# Minibinder mutations against an ArnR1-like winged helix-turn-helix protein

The target was an ArnR1-like winged helix-turn-helix domain-containing protein from Methanomicrobiales.

Target sequence: MSGRRTAFEIYWEILVFCRTPQSFTAIINRCDLNSKTGQEYLRFLVEKGYIVEVAEGDRIRYVATERAGEYTALFSSLYRKLFDAPPRFKL

Starting binder: MSEIQIELLRVLSEMIRLTKSKRKRRKLIALRAEVLRNGRLSKKSFADIGILYLEGFEEPDPDENQ

Computed backbone of the complex, before any changes:
């Protein structure tokens, strides 16, 4: 019965997973995205200040910002209160 | 109206006040009206609010020239 994910759920999964530094490949595998879609989601989050790119030698890691933490805390609280359940996540 | 609905309405009202986009403001006002009218919100509408929040509030509409 697991249906199609909304963009909101995908952004959420990315932000939670990137609470620790993650490679692009790890993100698309964890969130079940293709490379093109993964790039589009990450570009948006970087542009809006929810994720930063961190250089680690010749590698790039993606890390959720404090702004992302504030966002997920706020909307987790609202979701739980409205629907009496936490948001569904892939871990 | 429950405390839960009041908190959601407060968040929506803040987003309405902060956004510089007339289009986004109109969408947010409609979402707030849904909560006020129905006393609840669909999961789809909740997701829409989440996305509008991610988009931010500083960007005006491209056609802001009056």
């Amino acid at each position: 019965m697991s249906g199609r994910r909304t963009a909101f759920e995908i952004y959420w999964e990315i932000l939670v997973f990137c609470r620790t530094p993650q490679s692009f490949t790890a993100i698309i595998n964890r969130c079940d995205l293709n490379s093109k879609t993964g790039q589009e989601y990450l570009r948006f989050l970087v542009e809006k200040g929810y994720i930063v790119e961190v250089a680690e030698g010749d590698r790039i890691r993606y890390v959720a910002t404090e702004r992302a933490g504030e966002y997920t805390a706020l909307f987790s609280s609202l979701y739980r209160k409205l629907f009496d359940a936490p948001p569904r996540f892939k871990l | 109206m429950s405390e839960i609905q009041i908190e959601l309405l407060r968040v929506l009202s803040e987003m309405i006040r902060l956004t510089k986009s007339k289009r986004k403001r109109r969408k947010l006002i409609a979402l707030r009206a849904e909560v006020l009218r129905n006393g609840r919100l669909s999961k789809k509408s909740f997701a829409d609010i989440g996305i509008l929040y991610l988009e931010g509030f500083e960007e005006p509409d491209p056609d802001e020239n009056q």

All structures and effects on binding were computed from predictions of the interface, not measured.

## Round 1: Tyr53Ile

Predicted affinity decreased sharply with Tyr53Ile. On binder helix 3, tyrosine had rested against the target's Tyr71, Leu74 and Phe75. Isoleucine kept the aromatic neighbors but lost Leu74, suggesting that a short, branched side chain could not cover this patch as the ring had.

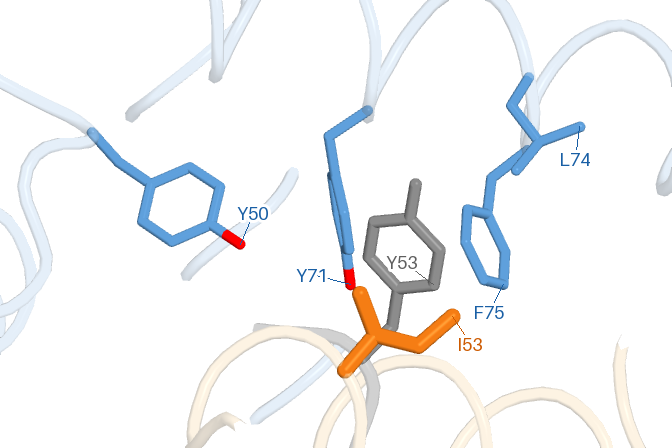
Tyr53Ile near target Tyr50, Tyr71, Leu74 and Phe75, with the old side chain gray, the new one orange and target residues blue. In every panel, a dashed line is a polar contact in that particular model; a bond that most other predictions lack is treated as absent in the text.

## Round 2: Gly50Val

Gly50Val was expected to hurt binding badly. Valine touched the target's Phe8, Tyr71 and Phe75, but glycine's backbone hydrogen bond to Tyr71 disappeared, as did binder Ile49's contact with Phe75. A side chain here probably kept helix 3 from settling closely against the target.

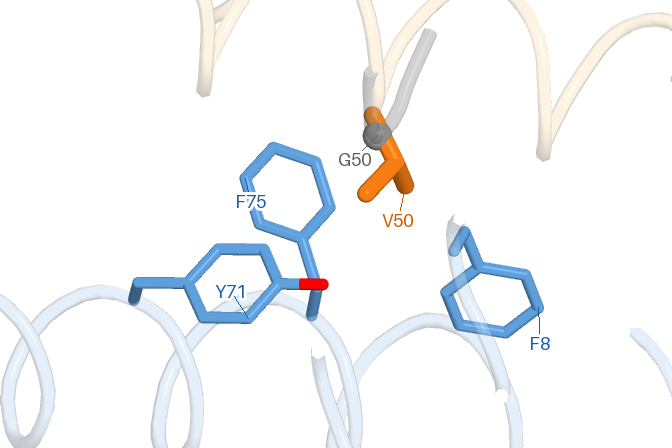
Gly50Val with target Phe8, Tyr71 and Phe75.

## Round 3: Ala47Glu

Ala47Glu was predicted to boost binding and became the current lead. Alanine, on helix 3, had touched only target Phe8. Glutamate kept that contact and reached the target's loop residue Thr6, forming a hydrogen bond that apparently outweighed any repulsion from nearby target Glu9.

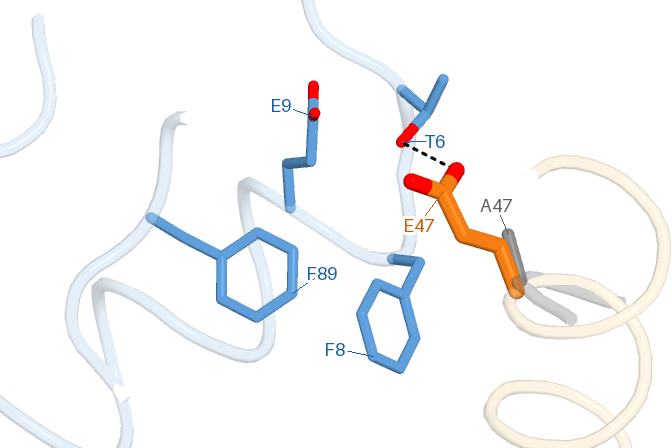
Ala47Glu with target Thr6, Phe8, Glu9 and Phe89.

## Round 4: Phe46Ile

Phe46Ile left predicted affinity about level with the current lead, which stayed in place. Phenylalanine, on helix 3, had nestled among the target's Phe8, Phe75, Leu78, Tyr79, Leu82 and Phe83, and isoleucine retained all but Phe8. New salt bridges, from binder Glu3 to target Lys81 and binder Lys43 to target Glu9, may have offset the loss.

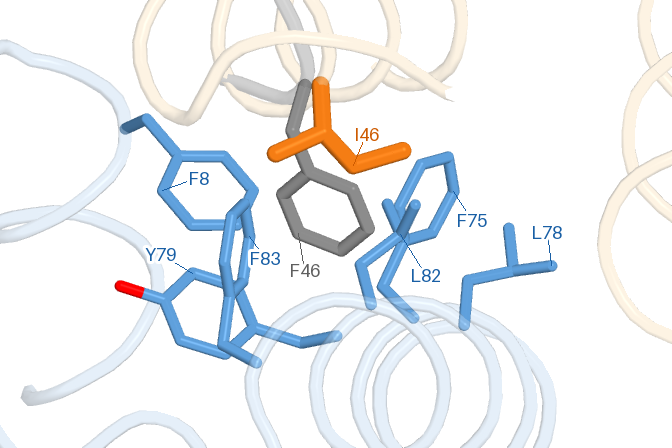
Phe46Ile with target Phe8, Phe75, Leu78, Tyr79, Leu82 and Phe83.

## Round 5: Gly50Met

Gly50Met was predicted to diminish binding. Methionine preserved the backbone hydrogen bond to target Tyr71 and lay against that residue, Phe8, Trp12 and Phe75. However, binder Phe46 lost target Phe8, and binder Glu47 lost its hydrogen bond to Thr6. The added bulk seemed to come at its neighbors' expense.

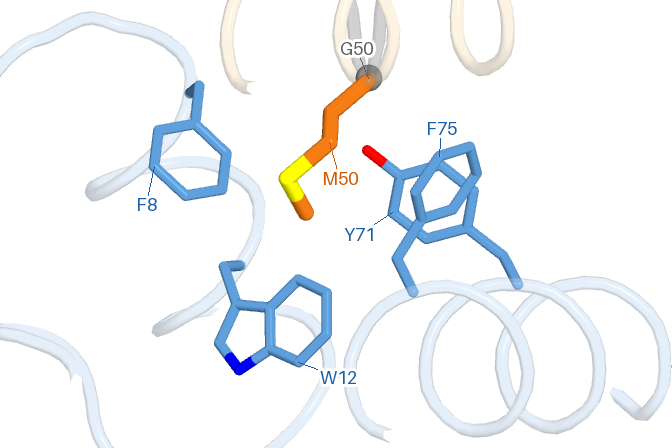
Gly50Met with target Phe8, Trp12, Tyr71 and Phe75.

## Round 6: Leu54Gln

With Leu54Gln, predicted affinity fell steeply. Leucine, on helix 3, had sat among the target's Tyr11, Phe44, Tyr50 and Tyr71. The variant could not be placed reliably on the target, so its contacts were unknown. A polar amide was plausibly a poor match for this aromatic pocket.

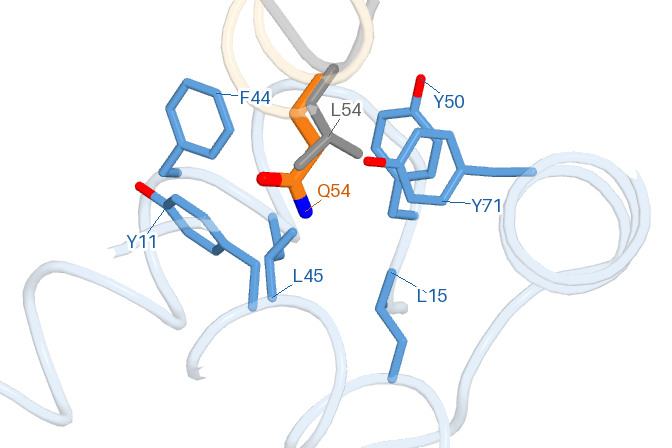
Leu54Gln, overlaid on the earlier design's pose, with target Tyr11, Leu15, Phe44, Leu45, Tyr50 and Tyr71.

## Round 7: Glu47Leu

Glu47Leu was expected to hurt considerably. Leucine still touched target Thr6 and Phe8 and removed the like-charge pairing with Glu9, but it could not hydrogen-bond to Thr6. Binder Phe46 also lost target Phe8, and binder Leu8 lost Leu78. Polar contact appeared more useful here than hydrophobic bulk.

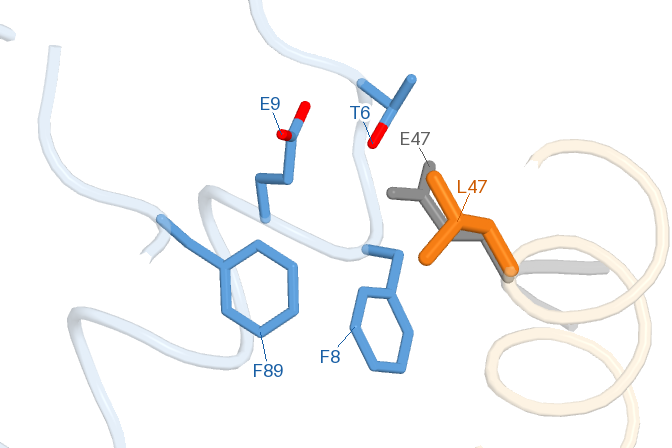
Glu47Leu with target Thr6, Phe8, Glu9 and Phe89.

## Round 8: Gly50Trp

A large decrease in predicted affinity followed Gly50Trp. The indole spread across the target's Phe8, Tyr71, Leu74, Phe75 and Leu78, but the backbone hydrogen bond to Tyr71 was gone. So were binder Glu7's salt bridge to Lys81 and the contacts of binder Leu8 with Leu78 and binder Phe46 with Phe8. The ring likely wedged the surfaces apart.

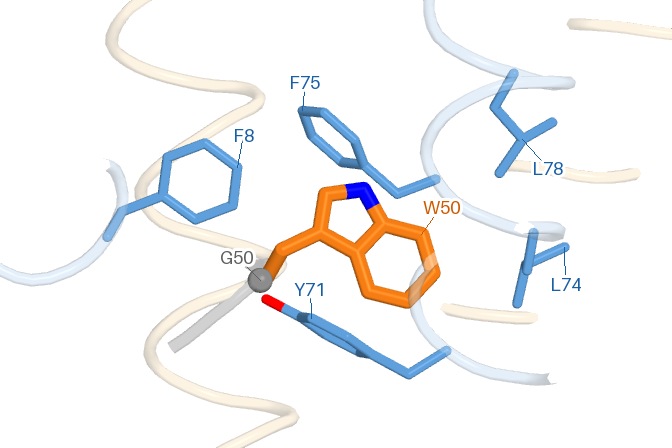
Gly50Trp with target Phe8, Tyr71, Leu74, Phe75 and Leu78.

## Round 9: Gly50Pro

Predicted affinity decreased with Gly50Pro. Proline met target Phe8, Tyr71 and Phe75 but gave up the backbone hydrogen bond, while binder Phe46 slipped away from Phe8 and Phe75. Crowding was again a likely cause, perhaps compounded by proline's tendency to distort helices.

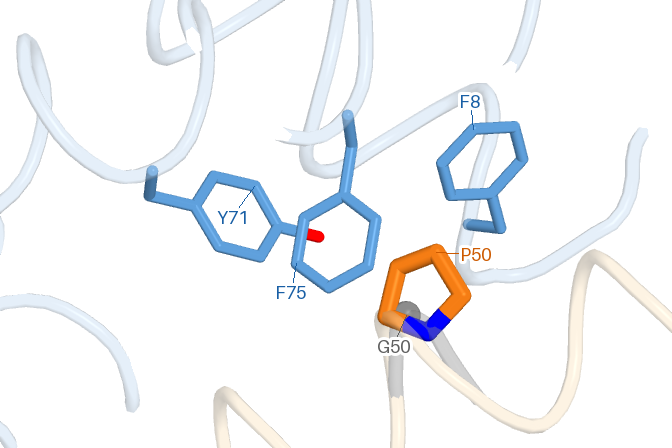
Gly50Pro with target Phe8, Tyr71 and Phe75.

## Round 10: Ile51Met

Ile51Met was expected to make little difference and was not kept. Both side chains reached from helix 3 to the target's Ala7, Phe8 and Tyr11, so this patch seemed to accept branched and unbranched hydrophobic residues alike.

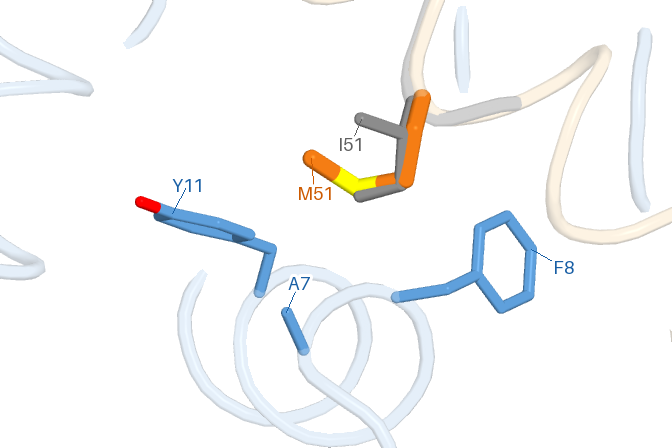
Ile51Met with target Ala7, Phe8 and Tyr11.

## Round 11: Ile49Met

Ile49Met was expected to help, and it joined Ala47Glu in the current lead. Like isoleucine, methionine contacted only target Phe75 from helix 3, while Ile4 on binder helix 1 gained target Leu78. A flexible side chain may have eased the fit, but the contacts did not clearly explain the gain, since that Ile4 contact had also appeared in unimproved variants.

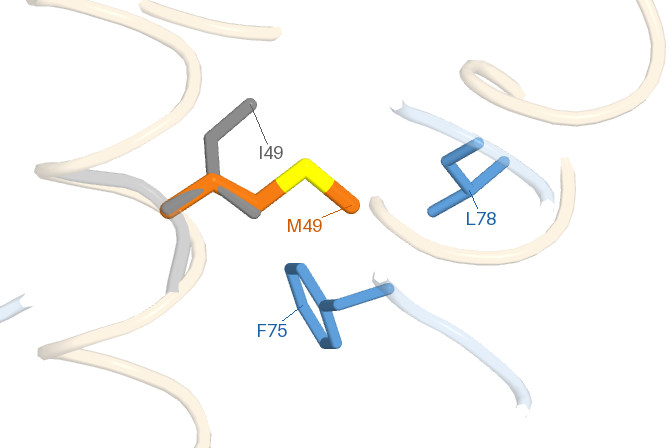
Ile49Met with target Phe75 and Leu78.

## Round 12: Ile51Arg

Ile51Arg was predicted to diminish binding. Where isoleucine had covered target Ala7, Phe8 and Tyr11, arginine only grazed Phe8, and binder Gly50 lost its backbone hydrogen bond to Tyr71. The charged side chain presumably could not replace the hydrophobic cover that isoleucine or methionine supplied.

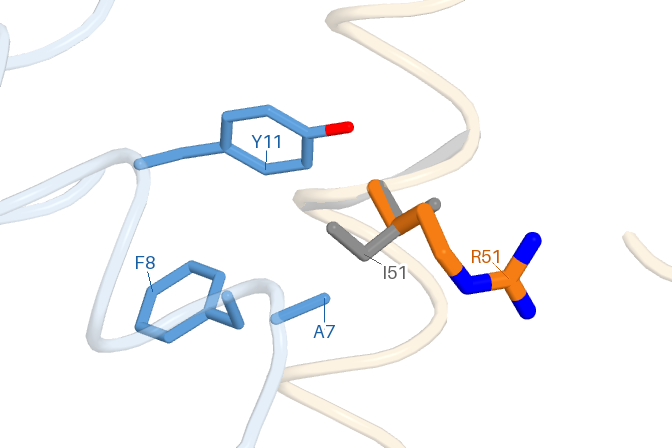
Ile51Arg with target Ala7, Phe8 and Tyr11.

## Round 13: Phe46Trp

Predicted affinity hardly moved with Phe46Trp, and the current lead stood. Tryptophan kept most of phenylalanine's partners, traded target Leu78 for Phe89 and hydrogen-bonded to the backbone of target Phe75. The pocket apparently had room for a larger ring without rewarding it.

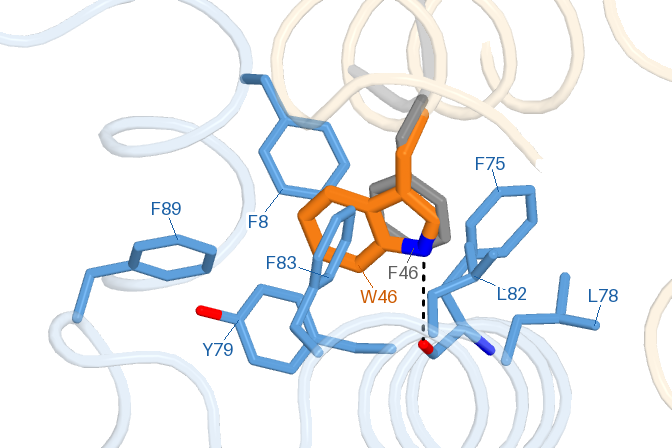
Phe46Trp with target Phe8, Phe75, Leu78, Tyr79, Leu82, Phe83 and Phe89.

## Round 14: Phe46Tyr

Phe46Tyr was also predicted to be roughly neutral and was set aside. Tyrosine retained all of phenylalanine's contacts and added a hydrogen bond to the target's Phe75 backbone. That bond may only have repaid the cost of taking a hydroxyl group out of water.

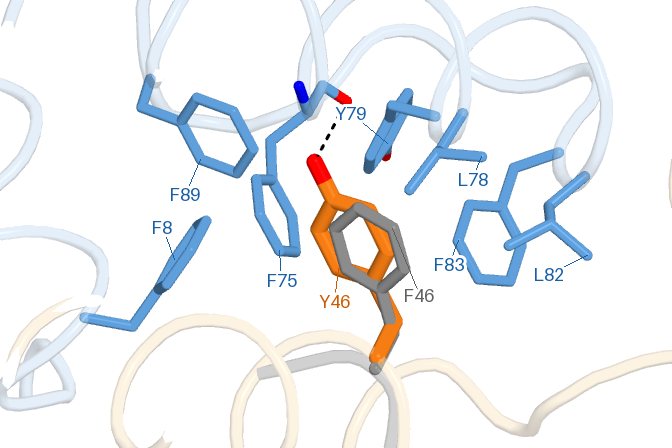
Phe46Tyr with target Phe8, Phe75, Leu78, Tyr79, Leu82, Phe83 and Phe89.

## Round 15: Leu54Met

Leu54Met was expected neither to help nor to hurt appreciably, so leucine stayed. Methionine met the same target residues, Tyr11, Phe44, Tyr50 and Tyr71. Its tolerance suggested that glutamine, which is similar in size, had suffered from its polarity.

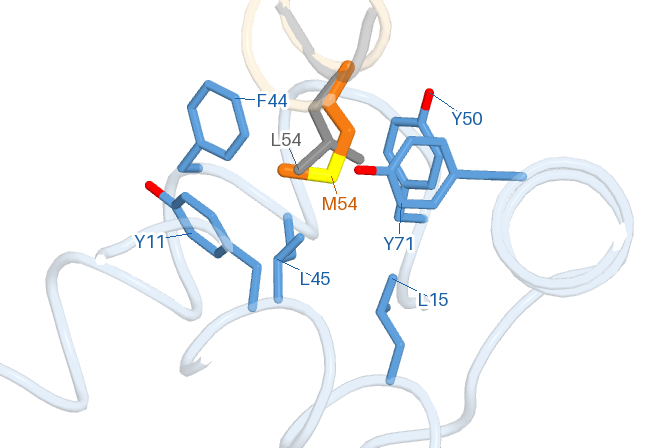
Leu54Met with target Tyr11, Leu15, Phe44, Leu45, Tyr50 and Tyr71.

## Round 16: Leu54Trp

Leu54Trp was predicted to diminish binding greatly. Tryptophan kept target Phe44, Tyr50 and Tyr71, reached Phe8 and Leu15, and made a backbone hydrogen bond to Tyr50, but it lost Tyr11. The rigid ring was probably too large to sit as leucine and methionine had.

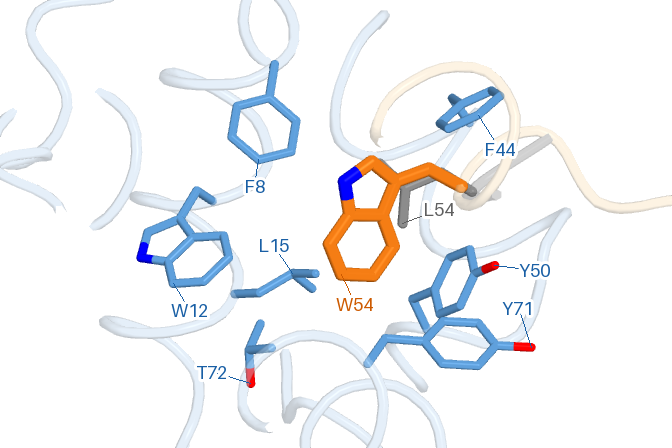
Leu54Trp with target Phe8, Trp12, Leu15, Phe44, Tyr50, Tyr71 and Thr72.

## The final design

The best design carried Ala47Glu + Ile49Met. Its interface was modelled with confidence, and its predicted affinity was far above that of the starting binder.

Final sequence: MSEIQIELLRVLSEMIRLTKSKRKRRKLIALRAEVLRNGRLSKKSFEDMGILYLEGFEEPDPDENQ

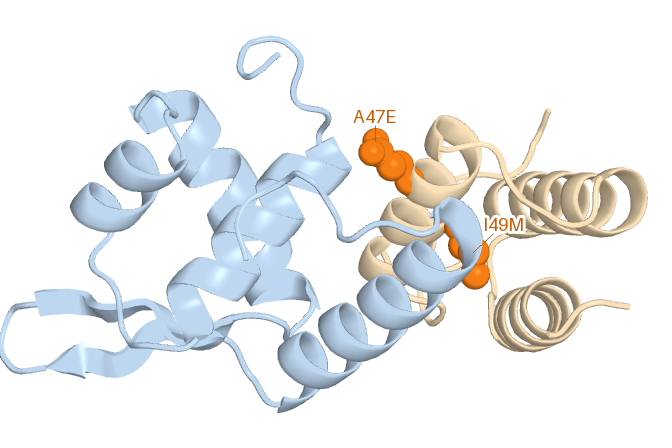
The final complex, with the target pale blue, the binder pale orange and the side chains that differ from the start shown as orange spheres.

## What the predictions favored

The predictions favored binder helix 3 lying close against the target's largely aromatic surface. Binder position 50 did best as glycine, since every replacement lowered predicted affinity despite adding contacts of its own. Position 54 called for a medium-sized hydrophobic residue, leucine or methionine, among target Tyr11, Phe44, Tyr50 and Tyr71. Tyrosine at binder position 53 covered target Tyr71, Leu74 and Phe75, and position 51 suited isoleucine or methionine against target Ala7, Phe8 and Tyr11. Position 46 was forgiving, accepting phenylalanine, isoleucine, tyrosine or tryptophan about equally.

The predicted gains came from glutamate at binder position 47, hydrogen-bonded to target Thr6, and methionine at 49, beside target Phe75. Other contacts were not tested by mutation. These included the binder's Ile4, Glu7 and Leu8 along the target's Leu78, Lys81 and Leu82, and binder Glu55 and Glu59 at target Lys48.

The binder changes that the predictions disfavored were a side chain at 50, glutamine or tryptophan at 54, isoleucine at 53, arginine at 51 and leucine at 47.